Target, peptide deformylase: MAIRNIRKIGDDVLRKKCKEITEITPRDLVLIKDMAETMYAADGVGLAAPQVGILKRLFVIDIRDEEGLMVFINPEILETSGSQIDDEGCLSVPGESCEVERPNYVKVRAFNEKGEQFILEAEGLLARAVLHENDHLNGVLYVDYRK

Starting minibinder: SNAELKREVLAVFRALARNPNPSRRRLRRYYRALRRAARRIRAPARSERRIRRLLRRARRLLRDPRSSNERIHRVLQAIAFLELHAYFGVPYQF

Backbone model:
Amino acid sequence: MAIRNIRKIGDDVLRKKCKEITEITPRDLVLIKDMAETMYAADGVGLAAPQVGILKRLFVIDIRDEEGLMVFINPEILETSGSQIDDEGCLSVPGESCEVERPNYVKVRAFNEKGEQFILEAEGLLARAVLHENDHLNGVLYVDYRK
Amino acid sequence: SNAELKREVLAVFRALARNPNPSRRRLRRYYRALRRAARRIRAPARSERRIRRLLRRARRLLRDPRSSNERIHRVLQAIAFLELHAYFGVPYQF
């Protein structure tokens, strides 16, 4: 279990598209554990693999609700609706935040660390977290929405 | 001062993250710190209502010796998290 280096804006890795995980390996399980520890140490609510320099379609979320840590492997956004506006920050853009408009609702399909498929319907902060972390997998940073 | 309260709430938030299994006595201490901030600072009505609801839930769990420390820990994390954003303007870090 190790804290990983969080890559910062300006690093090309944050702009690349991530590749799907075809088989969950022991090394992927270690990565997931390290990503969670890195997220918590940085007071974050989410962290995507490219933020630690790994170009895999994987992110973790814990918005400090009663569900705890959630792991999203090969996420696919199935549906979005509604609208919300709130401040967003990013662990890869330290010391900054801005208002970002996002859908209020998201339906996402993913696999957990056991390789089990799940569908999550989320609203509010959890929806924002899913969409923010999913953007990282496509090389998109929240500052791209800055007005 | 608000800066002192912010530092105290942040310290609680980080302590909860670093120790997933604190003692009941330590959990009670964290609860009191979070309650202190809630008594002295105001937030928009929706956030204020949610923070108050969670504080009541934490108190009930702390008073019940059969409740799990894990559940108290998670409720306190939720409170600290909400207070940082709602009271002190700490943006969510994704």

All structures and binding outcomes here were computed, and none was measured.

## Candidate 1: R74E

R74E, in the binder's fourth helix, was predicted to diminish binding sharply. The arginine had rested against target E66, whereas the glutamate found no steady partner. Binder R14 also lost its salt bridge to target D43, and binder F13 left target R64. A negative charge probably suited this acidic stretch of the target (D62, D65, E66) poorly. The starting design remained the baseline.

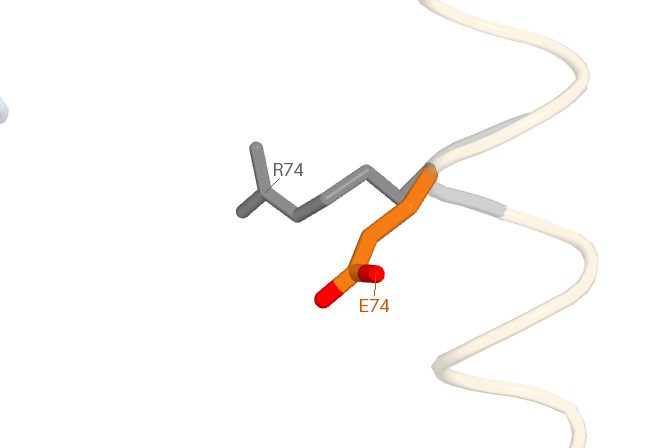
R74E with the old binder laid onto the new pose and no target residue near enough to draw; close-ups show old side chains in gray, new ones in orange and target residues in blue. Each close-up shows one of several predicted models, with close polar atoms joined by dashes; a bond that most other predictions lack is treated as absent in the text.

## Candidate 2: Q93E

Q93E, in the binder's C-terminal loop, left predicted binding about the same. Glutamate preserved the hydrogen bonds to the backbone of target V45 and C90 and the packing on target G89 and L91. Shape and backbone placement seemed to matter more here than charge. Q93 stayed.

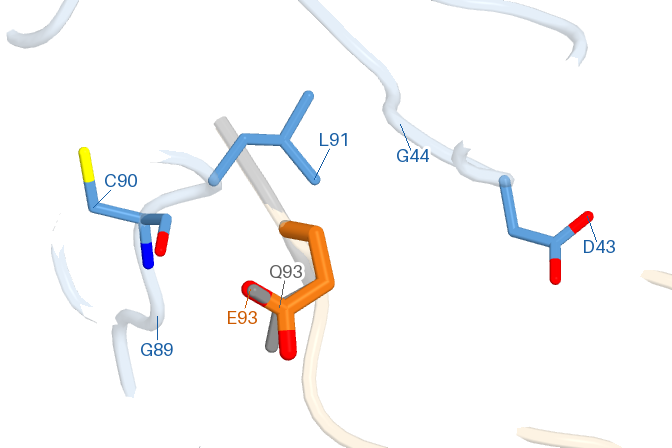
Q93E with target D43, G44, G89, C90 and L91.

## Candidate 3: Q77H

Q77H, in helix 4, made no appreciable difference to predicted binding. The glutamine had only grazed target R64, and histidine made no lasting contact. The pose shifted: binder A78 and L82 settled on target R64 and binder F81 on target D43, while binder F13 left R64 and R14 left D43. These exchanges may have cancelled out, and the mutation was dropped.

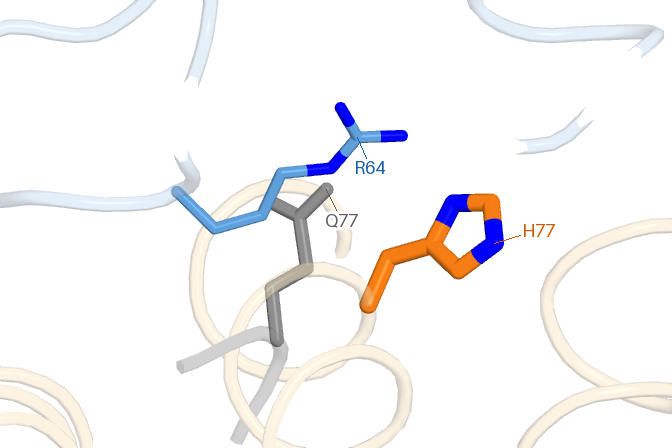
Q77H with target R64.

## Candidate 4: H73N

H73N was predicted to boost binding. Neither residue at this helix 4 position touched the target steadily. One turn along, binder Q77 gained a hydrogen bond to target R64, while binder Q93 lost its bond to the backbone of target C90. The smaller side chain may have let the helix settle differently, but the contacts gave no direct explanation. This candidate became the baseline.

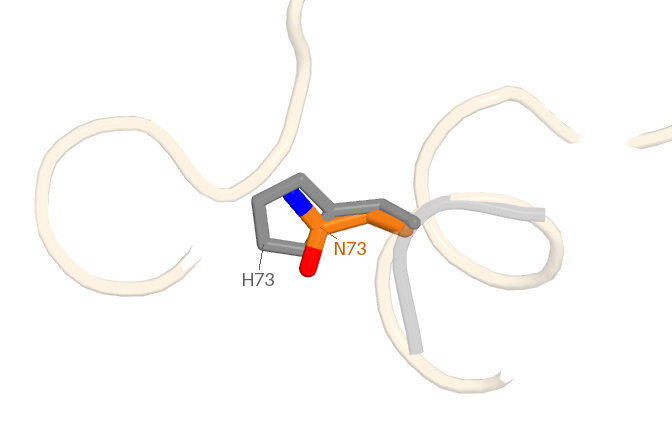
H73N, with no target residue near enough to draw.

## Candidate 5: L61R

L61R, in helix 3, gave a predicted loss. Unlike the leucine, the arginine reached the target, forming a salt bridge with E66. Binder Y92 picked up target V45 and binder Q93 recovered its bond to target C90, but binder F81 came off target L125. An extra, probably exposed ion pair may have been worth less than that hydrophobic packing. L61 was retained.

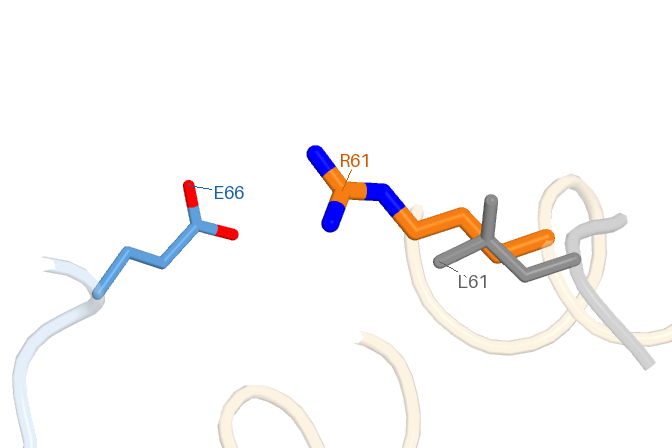
L61R with target E66.

## Candidate 6: R74M+A78L+Y92F

R74M+A78L+Y92F was expected to be a much weaker binder. In the baseline, binder R74 made a salt bridge with target D62 and a hydrogen bond to the backbone of target D65; methionine could make neither and merely brushed target E66. Binder L78 touched target R64 as lightly as alanine had, and binder Q77 lost its hydrogen bond there. In the terminal loop, F92 kept the tyrosine's contacts with target G89 and L125.

Removing the arginine was a plausible cause, consistent with R74E, though the mutations could not be separated. None was kept.

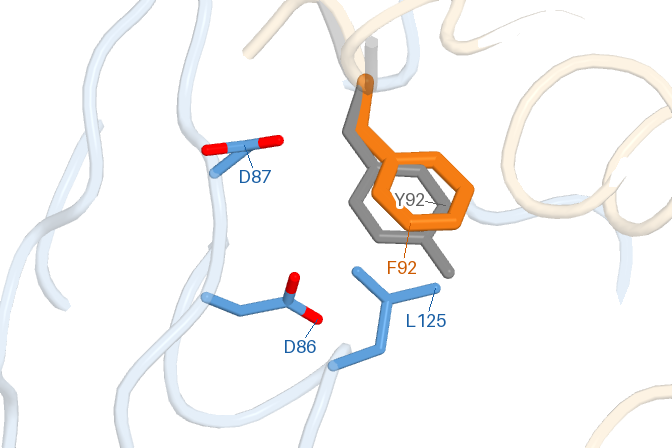
Y92F with target D86, D87 and L125.

## Candidate 7: A78S

A78S brought a predicted gain. The alanine in helix 4 had made only glancing contact with target R64, whereas serine hydrogen-bonded to that residue's backbone. The hydroxyl apparently supplied a polar partner for the target loop while adding very little bulk. A78S joined H73N in the baseline.

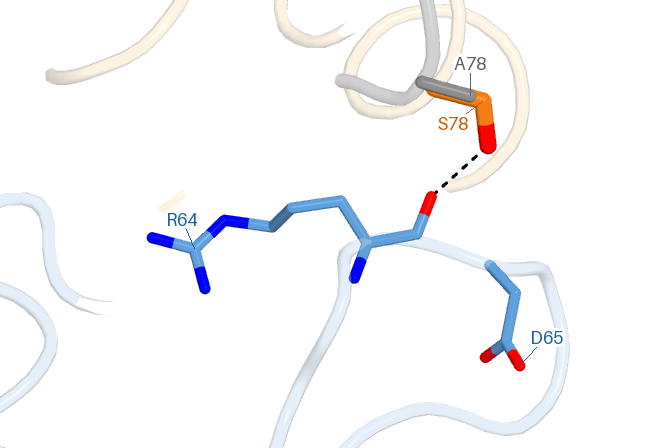
A78S with target R64 and D65.

## Candidate 8: A17M+R57D+F94Y

A17M+R57D+F94Y produced a large predicted loss. In helix 1, A17 had sat against target Y40, but methionine only skimmed target Y40, A41 and D43. In helix 3, R57D removed a salt bridge to target E66 and placed another negative charge nearby. The terminal Y94 occupied the phenylalanine's pocket, among target V45, E88, L125, R128, A129 and H132, but lost the backbone hydrogen bond to target L91.

Binder Q77 also lost its bond to target R64, and binder F81 its packing on target L125. Any of the mutations could have contributed, and the baseline stood.

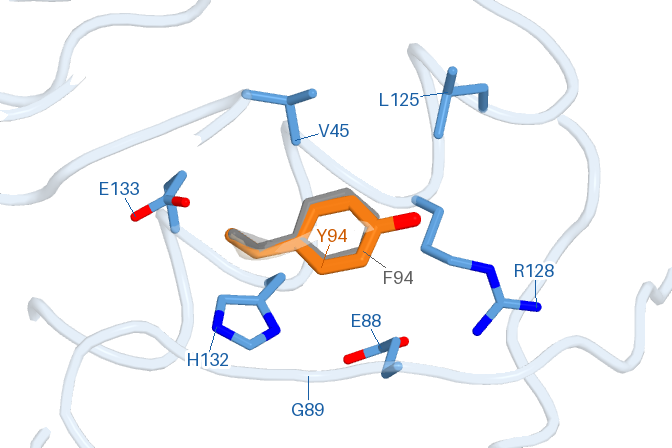
F94Y with target V45, E88, G89, L125, R128, H132 and E133.

## Candidate 9: S78N

S78N was predicted to diminish binding greatly. Asparagine leaned on target R64 without reproducing the serine's hydrogen bond to its backbone. The pose moved, separating binder F13 from target R64 and binder R14 from target D43, although binder F81, L82 and Y92 found new packing. Polarity alone was evidently insufficient, and the serine's short reach probably mattered. S78 stayed.

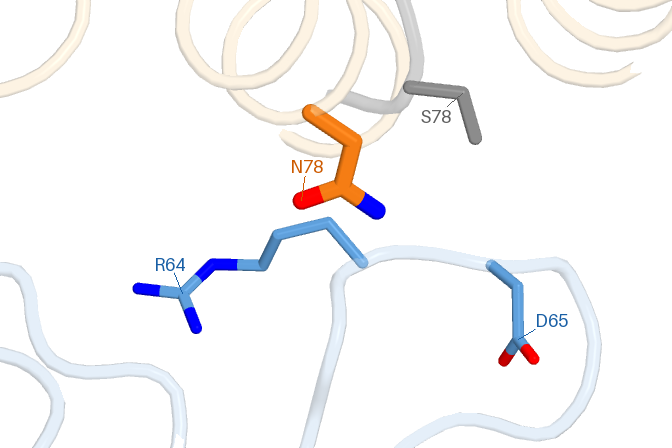
S78N with target R64 and D65.

## Candidate 10: A17S

With A17S, predicted binding was essentially unchanged. Serine maintained the helix 1 contact with target Y40 and added a hydrogen bond to target R64. That bond may have done little more than replace bonds to water. The mutation was not adopted on its own.

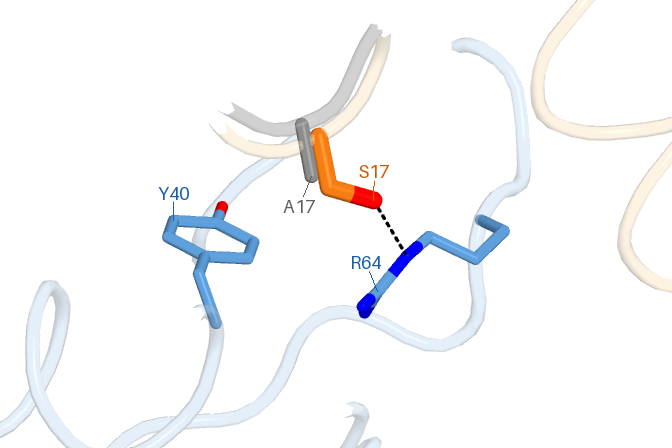
A17S with target Y40 and R64.

## Candidate 11: A17S+P91I+Y92P

A17S+P91I+Y92P was expected to be a stronger binder. Binder S17 again bonded to target R64, this time without packing on Y40. In the terminal loop, I91 lay against target D87 and E88, whereas the proline had touched S97. Binder P92 kept the tyrosine's packing on target L125 but lost its backbone hydrogen bond with target G89. Binder F94 gained a backbone hydrogen bond to target Q51, and binder Q77 now packed on target R64.

Since A17S alone had been neutral, the loop mutations were the likelier source of the gain, perhaps by seating the terminus better, but neither was tested singly. All three entered the baseline.

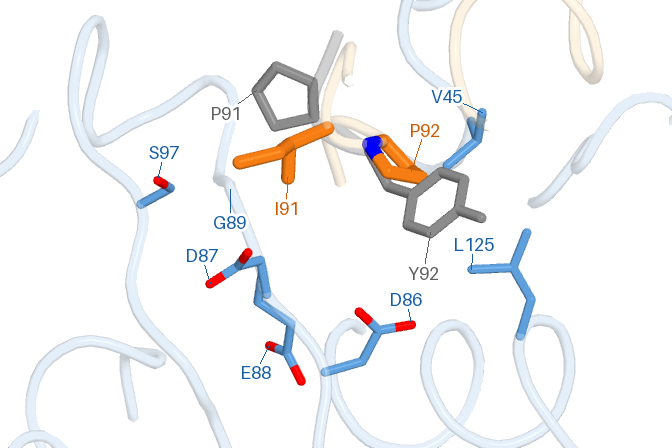
P91I+Y92P with target V45, D86, D87, E88, G89, S97 and L125.

## Candidate 12: I91H

I91H resulted in a predicted loss. Histidine hydrogen-bonded to target D87 and packed against it, but gave up the isoleucine's contact with target E88. Despite the acidic surroundings, a branched nonpolar side chain spanning both residues appeared to fit better. I91 was kept.

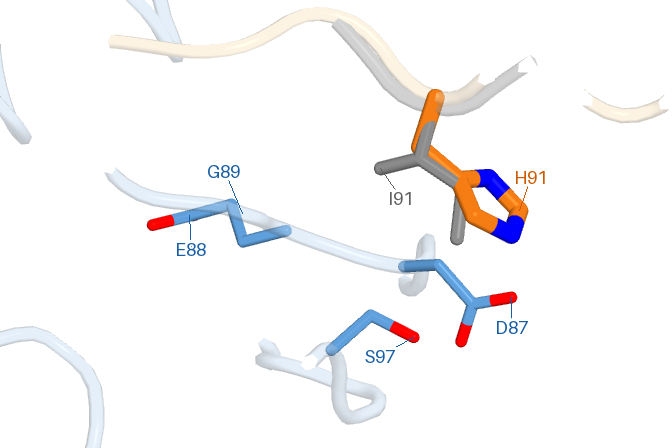
I91H with target D87, E88, G89 and S97.

## Candidate 13: L61R

On the updated baseline, L61R was predicted to be neutral. This time the arginine, like the leucine, had no stable target contact, and binder F81 held its packing. The effect of this helix 3 mutation seemed to depend on the surrounding design, with no benefit in either setting. It was set aside again.

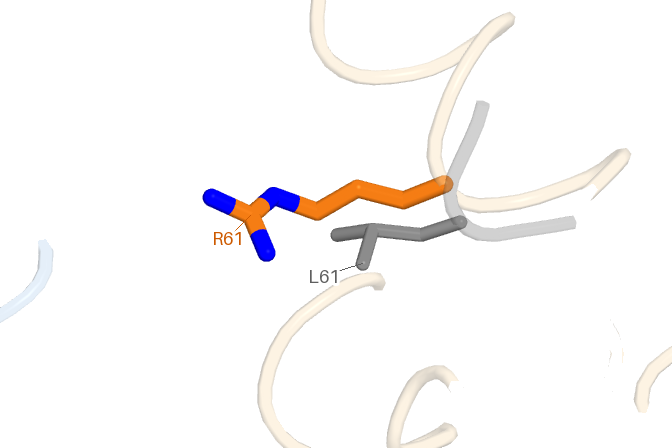
L61R, with no target residue within drawing range.

## Candidate 14: V90F

V90F, in the terminal loop, left predicted binding roughly level. Valine had no steady contact, and the larger ring only just reached target D43. Binder P92 gained a backbone hydrogen bond with target G89 while binder Q93 lost its bond to target C90, possibly an even trade. V90 remained.

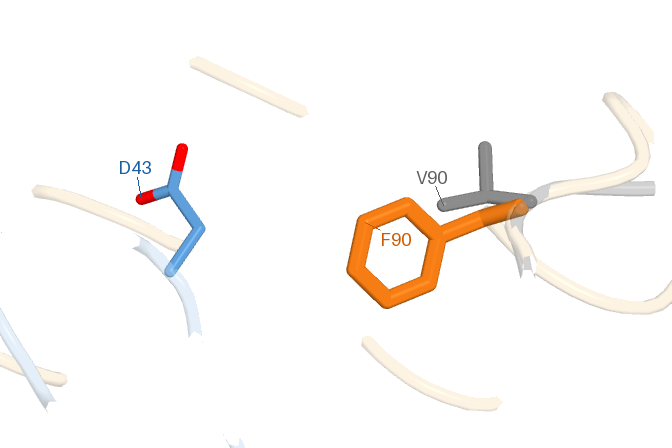
V90F with target D43.

## Candidate 15: R50K

R50K had no clear effect on predicted binding. The swap preserved the positive charge at a helix 3 position where neither residue engaged the target. The baseline was unchanged.

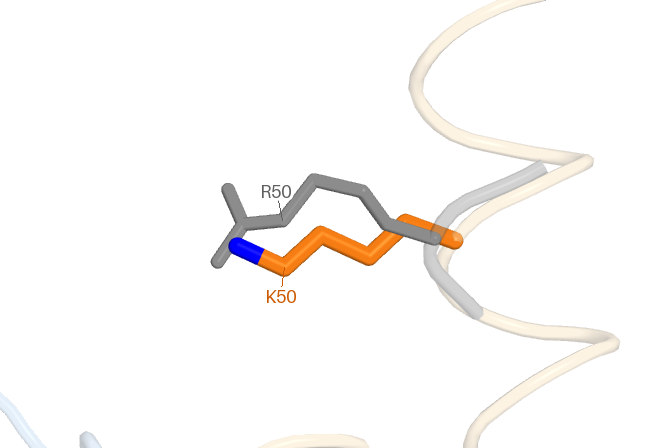
R50K, with no target residue close enough to show.

## Candidate 16: A15V

A15V was expected to bind about as well as the baseline. Neither side chain at this helix 1 site met the target steadily, so the extra nonpolar bulk presumably had nothing there to pack against. A15 stayed.

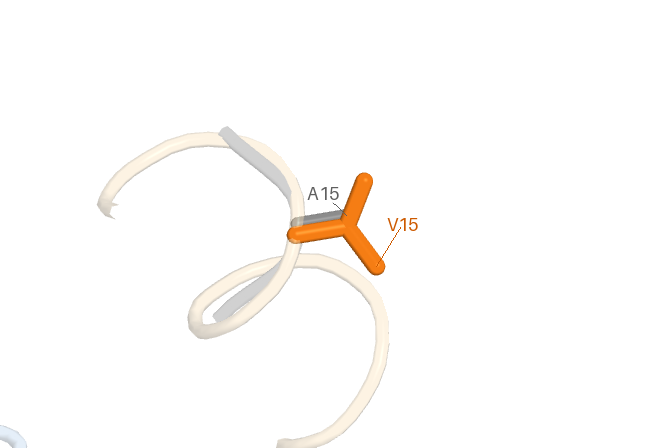
A15V, with no target residue near enough to draw.

## Candidate 17: R7A

R7A gave neither a predicted gain nor a loss. This helix 1 arginine had no regular target partner, nor did the alanine, suggesting that positive charge mattered little away from the interface. The mutation was not carried forward.

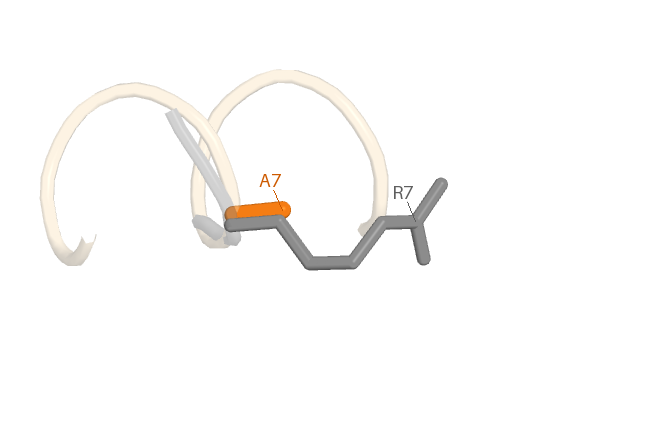
R7A, with no target residue within drawing range.

## Candidate 18: S1G+A15V+P44D

S1G+A15V+P44D left predicted binding much as it was. The binder's N-terminus, position 15 in helix 1 and loop position 44 all lacked steady target contacts before and after, which fitted the neutral outcome. None of the mutations was kept.

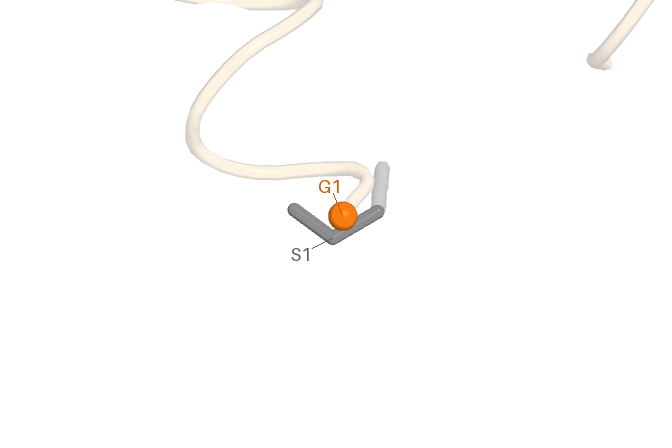
S1G, with no target residue close enough to show.

## Overall best design

Candidate 11 was the best, carrying A17S+H73N+A78S+P91I+Y92P. It was expected to be a far stronger binder than the starting design, with a confidently predicted interface.

Final sequence: SNAELKREVLAVFRALSRNPNPSRRRLRRYYRALRRAARRIRAPARSERRIRRLLRRARRLLRDPRSSNERINRVLQSIAFLELHAYFGVIPQF

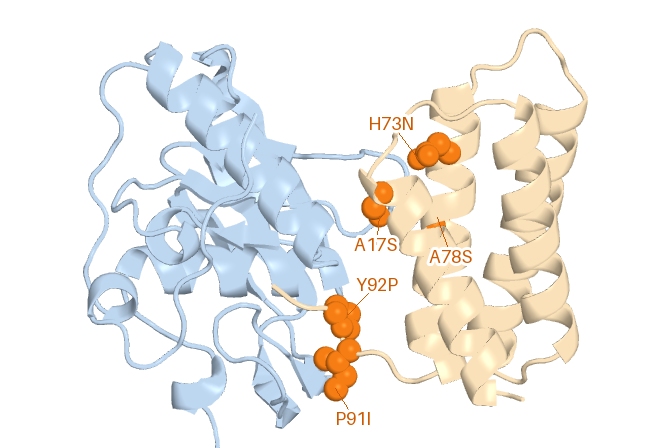
The final complex, with the target in pale blue, the binder in pale orange and side chains that differ from the start as orange spheres.

## What the predictions favored

The predictions favored a terminal loop that filled the target's pocket and paired with its backbone. Binder F94 lay among target V45, L125, A129 and H132, with backbone bonds to Q51, G89 and L91. Binder position 93 accepted glutamine or glutamate, and position 91 preferred isoleucine to histidine. Binder F81 and P92 supplied nonpolar packing on target L125.

On the helices, the favored design set arginines against target acids: binder R14 and R18 with D43, R57 with E66, and R74 with D62. Binder F13, S17 and Q77 surrounded target R64, and a small hydroxyl at binder position 78 reached its backbone. Asparagine was preferred to histidine at binder position 73, for unclear reasons.

The predictions argued against glutamate at binder position 74 and asparagine at 78. Evidence against A17M, R57D, R74M, A78L and F94Y was less certain because it came only from combinations. An added salt bridge or hydrogen bond did not reliably improve predicted binding, particularly when packing was lost with it, and apart from H73N, mutations away from the target made little difference.